Engineer: The target is a MarR family transcriptional regulator from Haloferax, possibly a single domain of it. Its site lies along a β-strand and the neighbouring helix and loops, and the binder is a nanobody.

Target sequence: MTPEQGGHTPLSPRAKQAFEHLQPIIDEYESGMPVTDARQQLQSADQDPDAVDELLNKGYLYEVEGRVYVT

Starting nanobody: QVQLQESGGGLVQPGGSLRLSCAASGFTFSDHFMSWVRQAPGEGREWVSVINSFNGRAYYVDSVKGRFTIARDNVKNTLYLLMDSLKSDDTAVYYCAKYSGFRITAEIAYWGQGTQVTVSS

Predicted structure:
């Protein structure tokens, strides 16, 4: 079962790739992942760090006080 | 126009319970993330809990996990905070907040007037 229940707008291919990479990492942070760390994770994986913005805009992630959570 | 009215606060002993309510109007309630934020005397505001407007999942600051429950009623346009096992450190004015998107800390929220919770023996 995919964890995309919060978002119903389709992701671009790069954002889908980013979500698949970030979701298990974010799930290990009970208090959310710093958004700057999420962008660095993507950059370190040779992905687009700006994909975080698409994930937030489409509601696959949300941000509270500089930390991101899976919606 | 947006209106948020908190209620349900009061004086309670340690270990007690309260249910806070936030009656919302002036916007499509189900389309917005909402949260509870509190402010203790002489301190800054502290985010307490947020509820996902789409699937009802909730997240809490560590200090209230297991004791507080956020809930929403989309028919009555009301947000709730169920508080159990209250401690003196929970003494604060509690505000509900409405957000316009998925960046809860990046946008100016609309705030209610707040409701006082006092936990004292």
């Amino acid at each position: 079962m995919t964890p995309e229940q919060g978002g119903h707008t389709p992701l671009s291919p790069r954002a889908k790739q980013a979500f698949e990479h970030l979701q298990p990492i974010i799930d290990e942070y009970e208090s959310g992942m710093p958004v700057t760390d999420a962008r660095q994770q993507l950059q370190s994986a040779d992905q687009d760090p700006d994909a975080v913005d698409e994930l937030l805009n489409k509601g696959y992630l949300y941000e509270v006080e500089g930390r991101v959570y899976v919606t | 126009q947006v209106q948020l009215q908190e209620s349900g606060g009061g004086l309670v002993q340690p270990g007690g319970s309260l249910r806070l309510s936030c009656a919302a109007s002036g916007f499509t309630f189900s389309d917005h993330f909402m949260s509870w934020v509190r402010q203790a005397p002489g301190e800054g505001r502290e985010w307490v809990s947020v509820i996902n407007s789409f699937n009802g999942r909730a997240y809490y600051v560590d200090s209230v996990k297991g004791r507080f429950t956020i809930a929403r009623d989309n028919v009555k346009n009301t947000l709730y905070l169920l508080m159990d096992s209250l401690k003196s450190d929970d003494t604060a004015v509690y505000y509900c907040a409405k957000y316009s998107g998925f960046r809860i800390t990046a946008e100016i929220a609309y705030w209610g007037q707040g409701t006082q919770v006092t936990v004292s023996s």

Analyst: All structures and outcomes here are computed predictions, not measurements. Numbering runs sequentially along each chain, without an antibody scheme. Initially, the binder's CDR3 forms backbone hydrogen bonds with target E63, while its F33, W47, V50 and Y59 gather around target Y62 and V64.

Engineer: What does N55D+R57E do in CDR2?

Analyst: It is predicted to be neutral, so the start remains the working design. Both original residues only graze target T71, and their acidic replacements cannot be placed reliably.

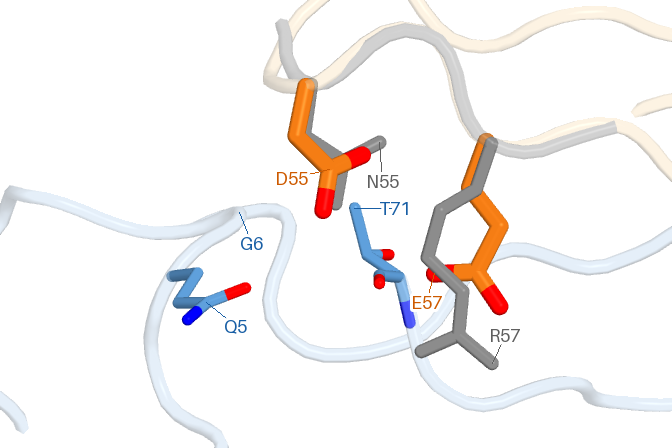
N55D+R57E overlaid on the earlier pose near target Q5, G6 and T71, with old side chains gray, new ones orange and target residues blue. Here and below, any dashes link polar atoms that lie close in one sampled model; the discussion ignores those that don't recur across predictions.

Engineer: And N55E+F102M?

Analyst: That variant ranks lower. In CDR3, F102 rests against target G59 and Y62. The new pose is uncertain; flexible methionine may replace a flat ring poorly, but neither substitution is isolated.

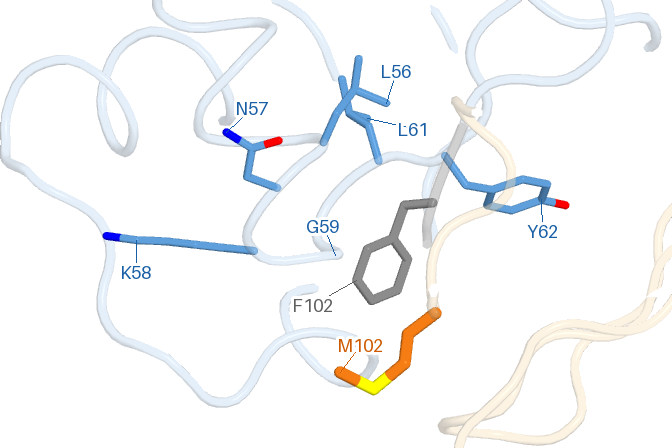
F102M overlaid on the earlier pose near target G59, L61 and Y62.

Engineer: How about N55S+T105Y?

Analyst: The pair is predicted to impair binding. Binder N55 only brushes target T71, as CDR3's T105 does target E65. With no dependable new pose, these marginal contacts leave the result unexplained.

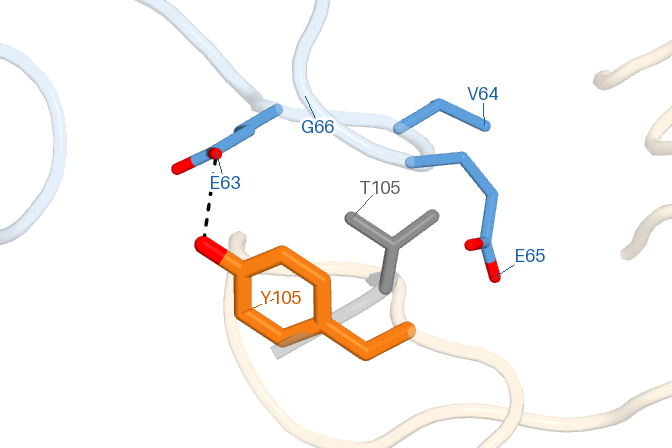
T105Y beside target E63, V64, E65 and G66.

Engineer: What happens with F33V+R57N?

Analyst: It is predicted to be deleterious. CDR1's F33 leans on target Y62, which valine may be too short to reach. The variant's geometry is unclear, however, and R57N could contribute.

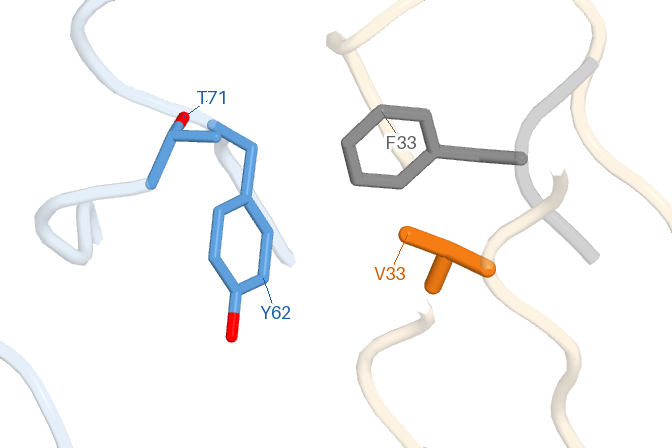
F33V with target Y62 and T71.

Engineer: What about F102Y alone?

Analyst: It ranks about the same and is not kept. Its placement is uncertain, but tyrosine retains the aromatic ring, which could still lie against target G59 and Y62.

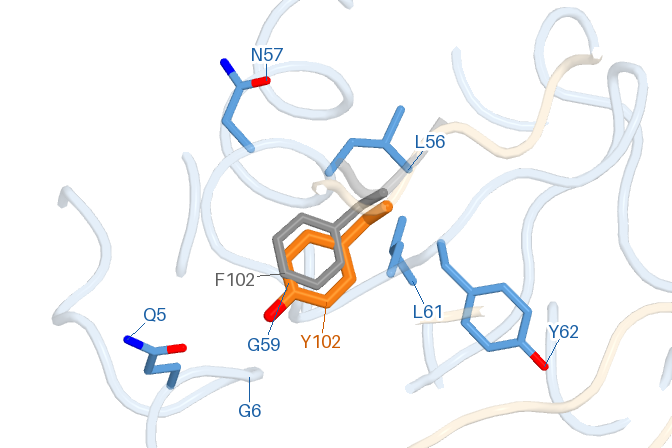
F102Y among target G6, L56, G59 and Y62.

Engineer: And F102Y+R103L?

Analyst: This is predicted to diminish binding. CDR3's R103 engages the target helix, forming a salt bridge with D53, lying against L56 and hydrogen-bonding to N57. No reliable pose emerges, but F102Y alone is neutral, so the likely cost is leucine's inability to make those polar interactions.

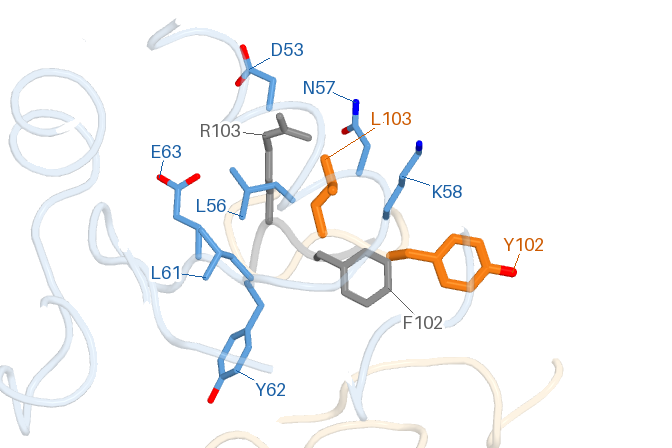
F102Y+R103L overlaid on the earlier pose near target D53, L56, N57 and Y62.

Engineer: How does Y59V fare in CDR2?

Analyst: The modelled interface improves, and this becomes the working design. Tyrosine contacts target Y62 and Y69 and hydrogen-bonds to the V70 backbone. Valine keeps only the Y69 contact, but binder F54 now reaches target G6 and T71. The smaller side chain may let CDR2 settle differently.

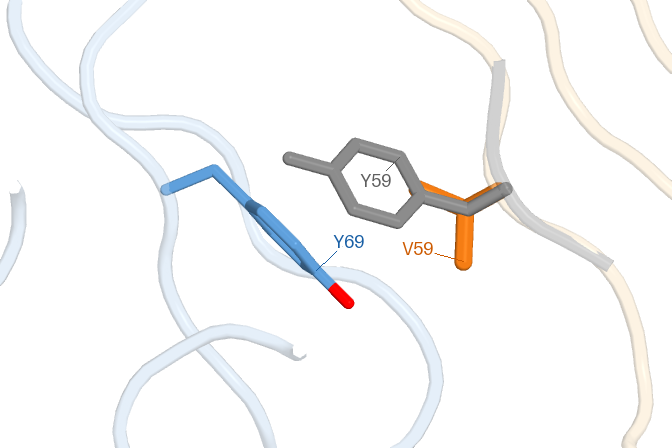
Y59V beside target Y69, with the old binder overlaid on the new pose.

Engineer: What about S53L+A106L?

Analyst: It is predicted to boost binding greatly, and both substitutions carry forward. Binder position 53, in CDR2, has no stable contact before or after. In CDR3, L106 gains a backbone hydrogen bond to target E65, where alanine has no lasting contact.

Binder F54 also moves from target G6 and T71 to E4, and binder F33 gains target P3, although binder D31 approaches the like-charged E4. This suggests the loops adjust against the target's N-terminus, but neither leucine can be credited alone.

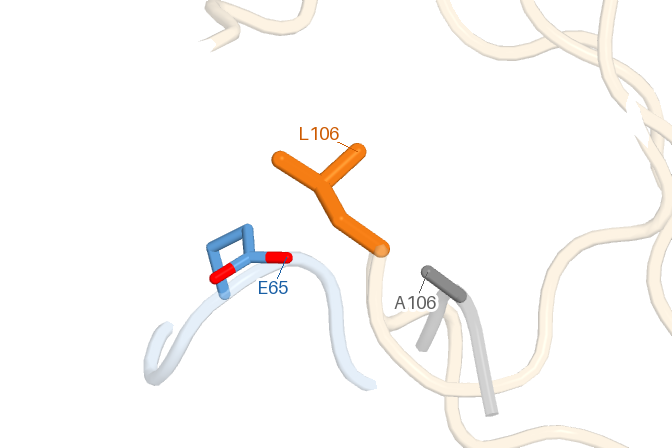
A106L beside target E65.

Engineer: And N52D+F102G?

Analyst: It ranks far lower. CDR2's N52 only skims target P3 and T71, but binder F102 now nestles among target M1, T2, P3, G6, G59 and Y62. Glycine would probably leave that space empty, although the pose is unresolved and the added charge may also matter.

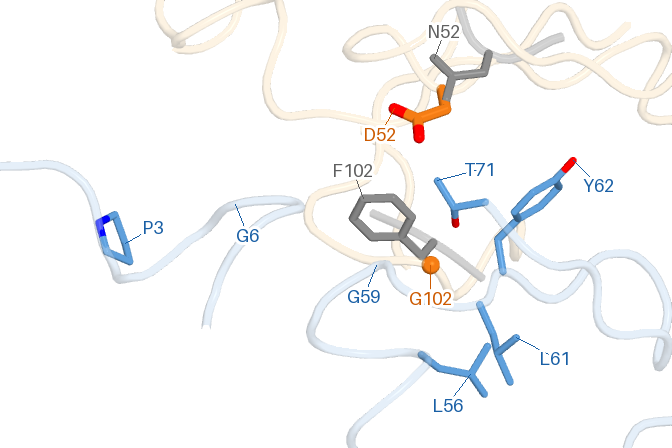
N52D+F102G with target P3, G6, G59, Y62 and T71.

Engineer: What does T105R do?

Analyst: It is predicted to be strongly deleterious. Threonine lightly touches target E65, and arginine might seem suited to that acidic stretch. Yet the variant has no trustworthy pose, and the contacts do not explain the drop.

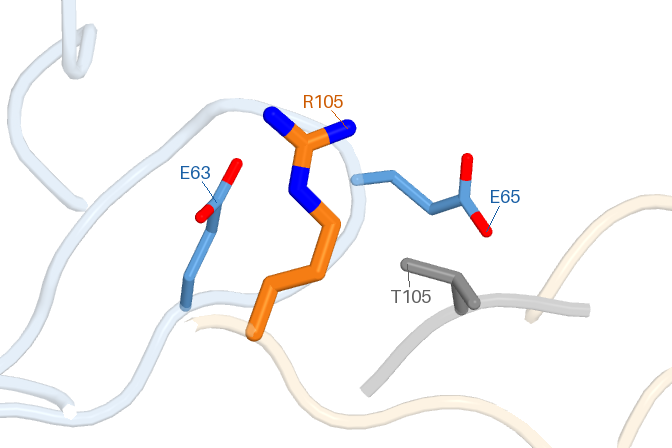
T105R overlaid on the earlier pose near target E63 and E65.

Engineer: How about V59I+R103N?

Analyst: The modelled interface deteriorates sharply. Binder I59 preserves the contact with target Y69, but N103 gives up target D53, L56 and N57 and merely grazes E63. Binder F54 loses target P3, while binder I104 loses its packing against target E63 and its backbone bond with E65. Removing arginine's reach and charge is the likelier cause, though it is not isolated.

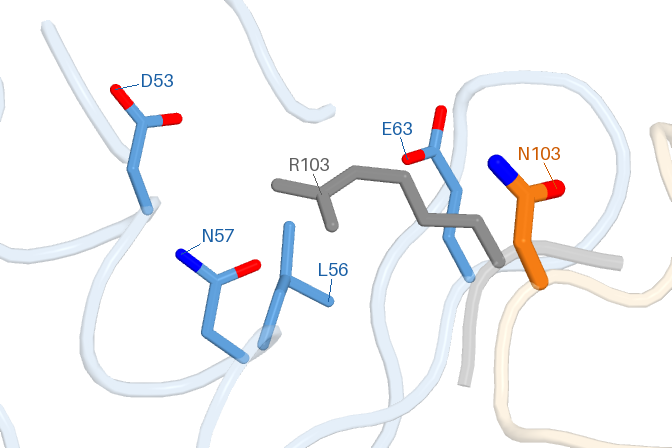
R103N with target D53, L56, N57 and E63.

Engineer: And N55T+F102R?

Analyst: That is predicted to impair binding severely. Binder N55 scarcely meets target T71, whereas F102 sits between the target's N-terminus and Y62. Putting a charge there could be costly, but the pose is uncertain and the effects cannot be separated.

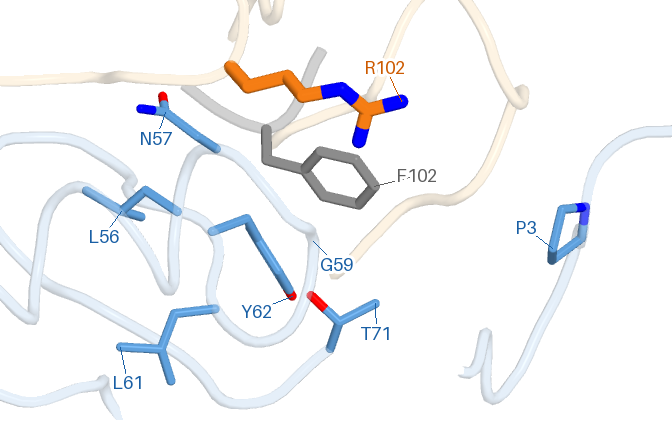
F102R among target P3, G59, L61 and Y62.

Engineer: What comes of D31H+T105Y?

Analyst: It ranks far below the working design. CDR1's D31 contacts target T2 and lies near E4, so histidine might relieve repulsion, but the variant cannot be positioned with confidence. Both variants replacing the lightly engaged T105 with tyrosine fare poorly, which casts suspicion on that substitution without isolating it.

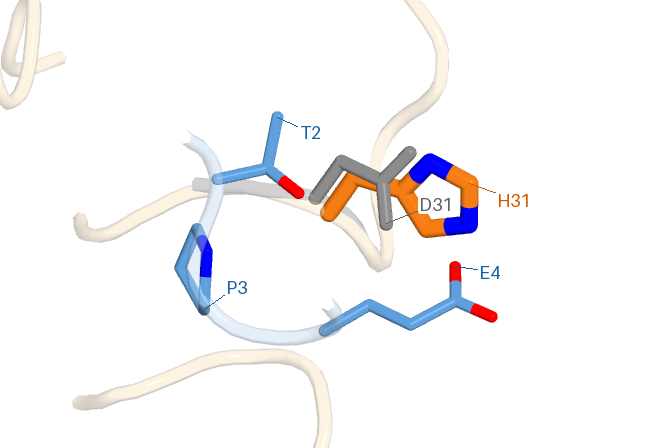
D31H overlaid on the earlier pose near target T2, P3 and E4.

Engineer: What about G56D in CDR2?

Analyst: It is predicted to diminish binding greatly. Neither residue holds a target contact, yet binder D31 leaves target T2 and E4, binder F33 loses target P3, and binder F54 picks up target Q5. Glycine may permit a loop shape that aspartate disfavors.

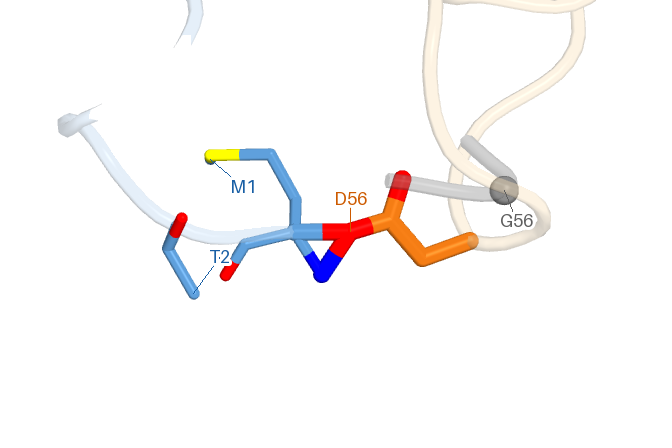
G56D with target M1 and T2.

Engineer: And R57L?

Analyst: The modelled interface deteriorates markedly. In the working design, binder R57 hydrogen-bonds to the backbone of target V70 and T71. Leucine's side chain cannot do that and makes no stable contact. Arginine only grazes the target in the starting design, which may explain why N55D+R57E is tolerated there.

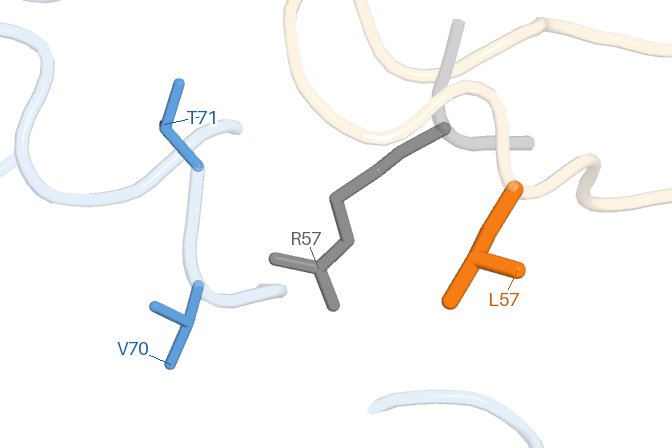
R57L beside target V70 and T71.

Engineer: How does T105R+I108N fare?

Analyst: It is predicted to be beneficial and becomes the working design. Binder R105 trades threonine's faint contact with target E65 for a salt bridge with E63. Position 108, also in CDR3, has no steady contact either way. Since T105R alone ranks far lower, I108N makes the difference in this pairing, perhaps by letting the loop present arginine to the acidic strand.

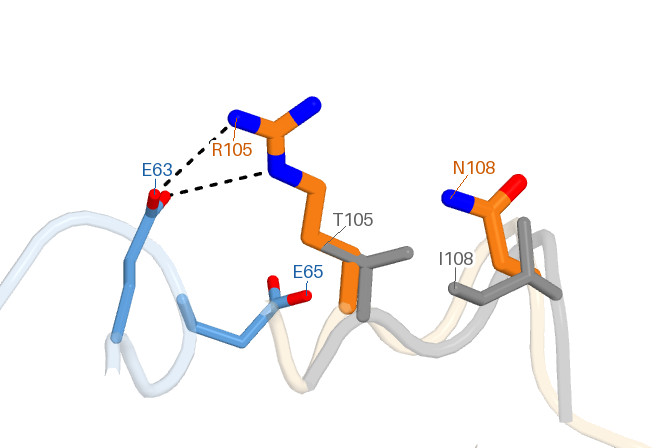
T105R+I108N with target E63 and E65.

Engineer: What does F102L do?

Analyst: It ranks much lower. Leucine keeps the backbone bond with target E63 and contacts with M1 and Y62, but loses T2, P3, G6 and G59. Hydrophobicity alone seems insufficient where a broad ring spans the site.

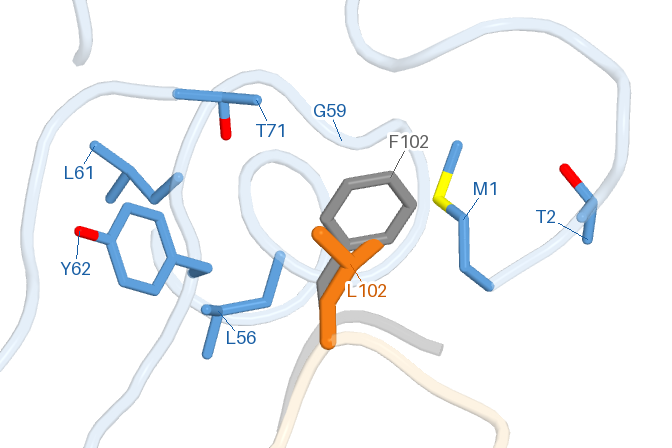
F102L among target M1, T2, G59 and Y62.

Engineer: And F102Y+R105T?

Analyst: The pair is predicted to impair binding. Binder Y102 retains phenylalanine's contacts and adds hydrogen bonds to the target backbone at T2 and G6. Binder T105 surrenders the salt bridge with target E63 and just brushes E65. That loss is the probable cause, given that F102Y is neutral in the starting design.

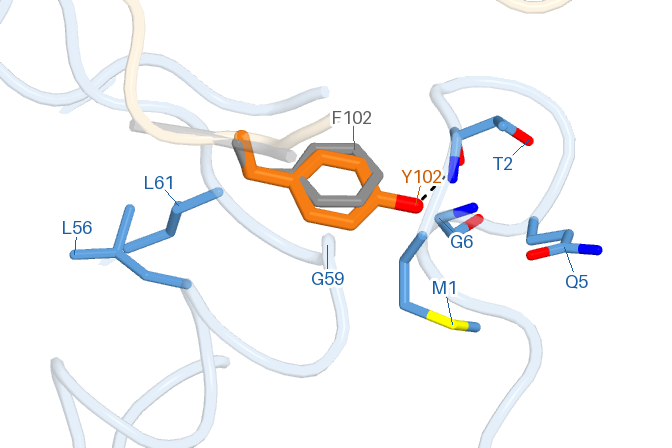
F102Y with target M1, T2, G6 and G59.

Engineer: What about F33Y?

Analyst: It is predicted to be highly deleterious. The ring keeps target Y62 but loses P3, while binder N52 gains a hydrogen bond to the target's V70 backbone. The added hydroxyl may disturb the fit against the target's N-terminus.

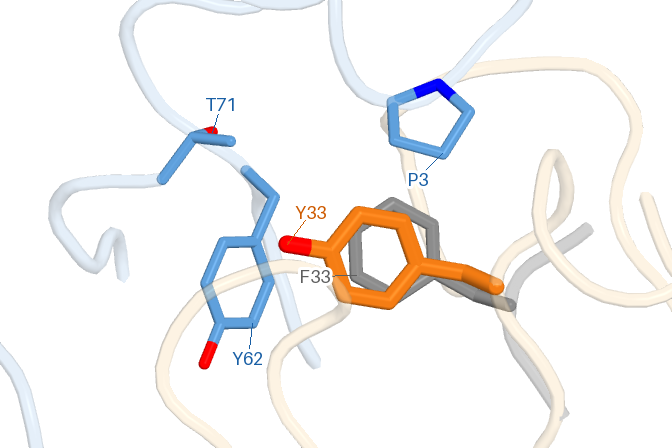
F33Y with target P3, Y62 and T71.

Engineer: Which design ranks highest overall?

Analyst: The one carrying S53L+Y59V+T105R+A106L+I108N. It ranks far higher than the start, and its interface is confidently predicted.

Final nanobody: QVQLQESGGGLVQPGGSLRLSCAASGFTFSDHFMSWVRQAPGEGREWVSVINLFNGRAVYVDSVKGRFTIARDNVKNTLYLLMDSLKSDDTAVYYCAKYSGFRIRLENAYWGQGTQVTVSS

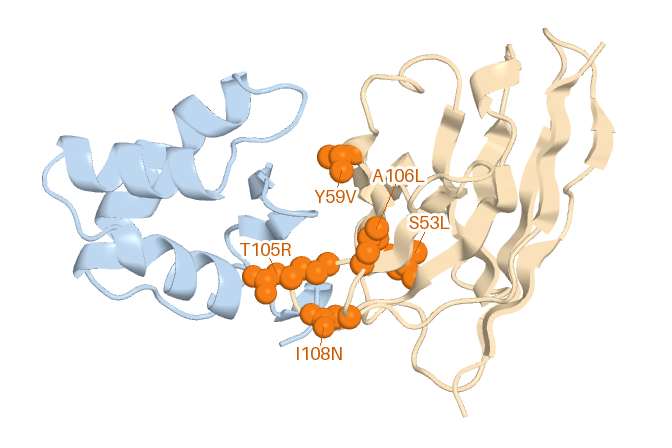
The final complex, with the target pale blue, the binder pale orange and side chains that differ from the start as orange spheres.

Engineer: So what does this target want from a binder?

Analyst: The predictions favor a CDR3 whose backbone bonds to target E63 and E65 through binder positions 102, 104 and 106. They favor an aromatic ring at 102, arginine at 103 for target D53 and N57, and arginine at 105 for target E63 when N108 accompanies it.

Around that core, they favor binder F33 against target P3 and Y62, a compact valine at 59 against target Y69, and binder R57 reaching the target's C-terminal backbone. The binder's G56 and its leucine pair at 53 and 106 may help through loop shape.

On the binder, they argue against nonaromatic residues at 102, shorter uncharged ones at 103, tyrosine at 33, aspartate at 56, leucine at 57 and possibly tyrosine at 105. Complementary charge appears to help only when the surrounding loop can position it.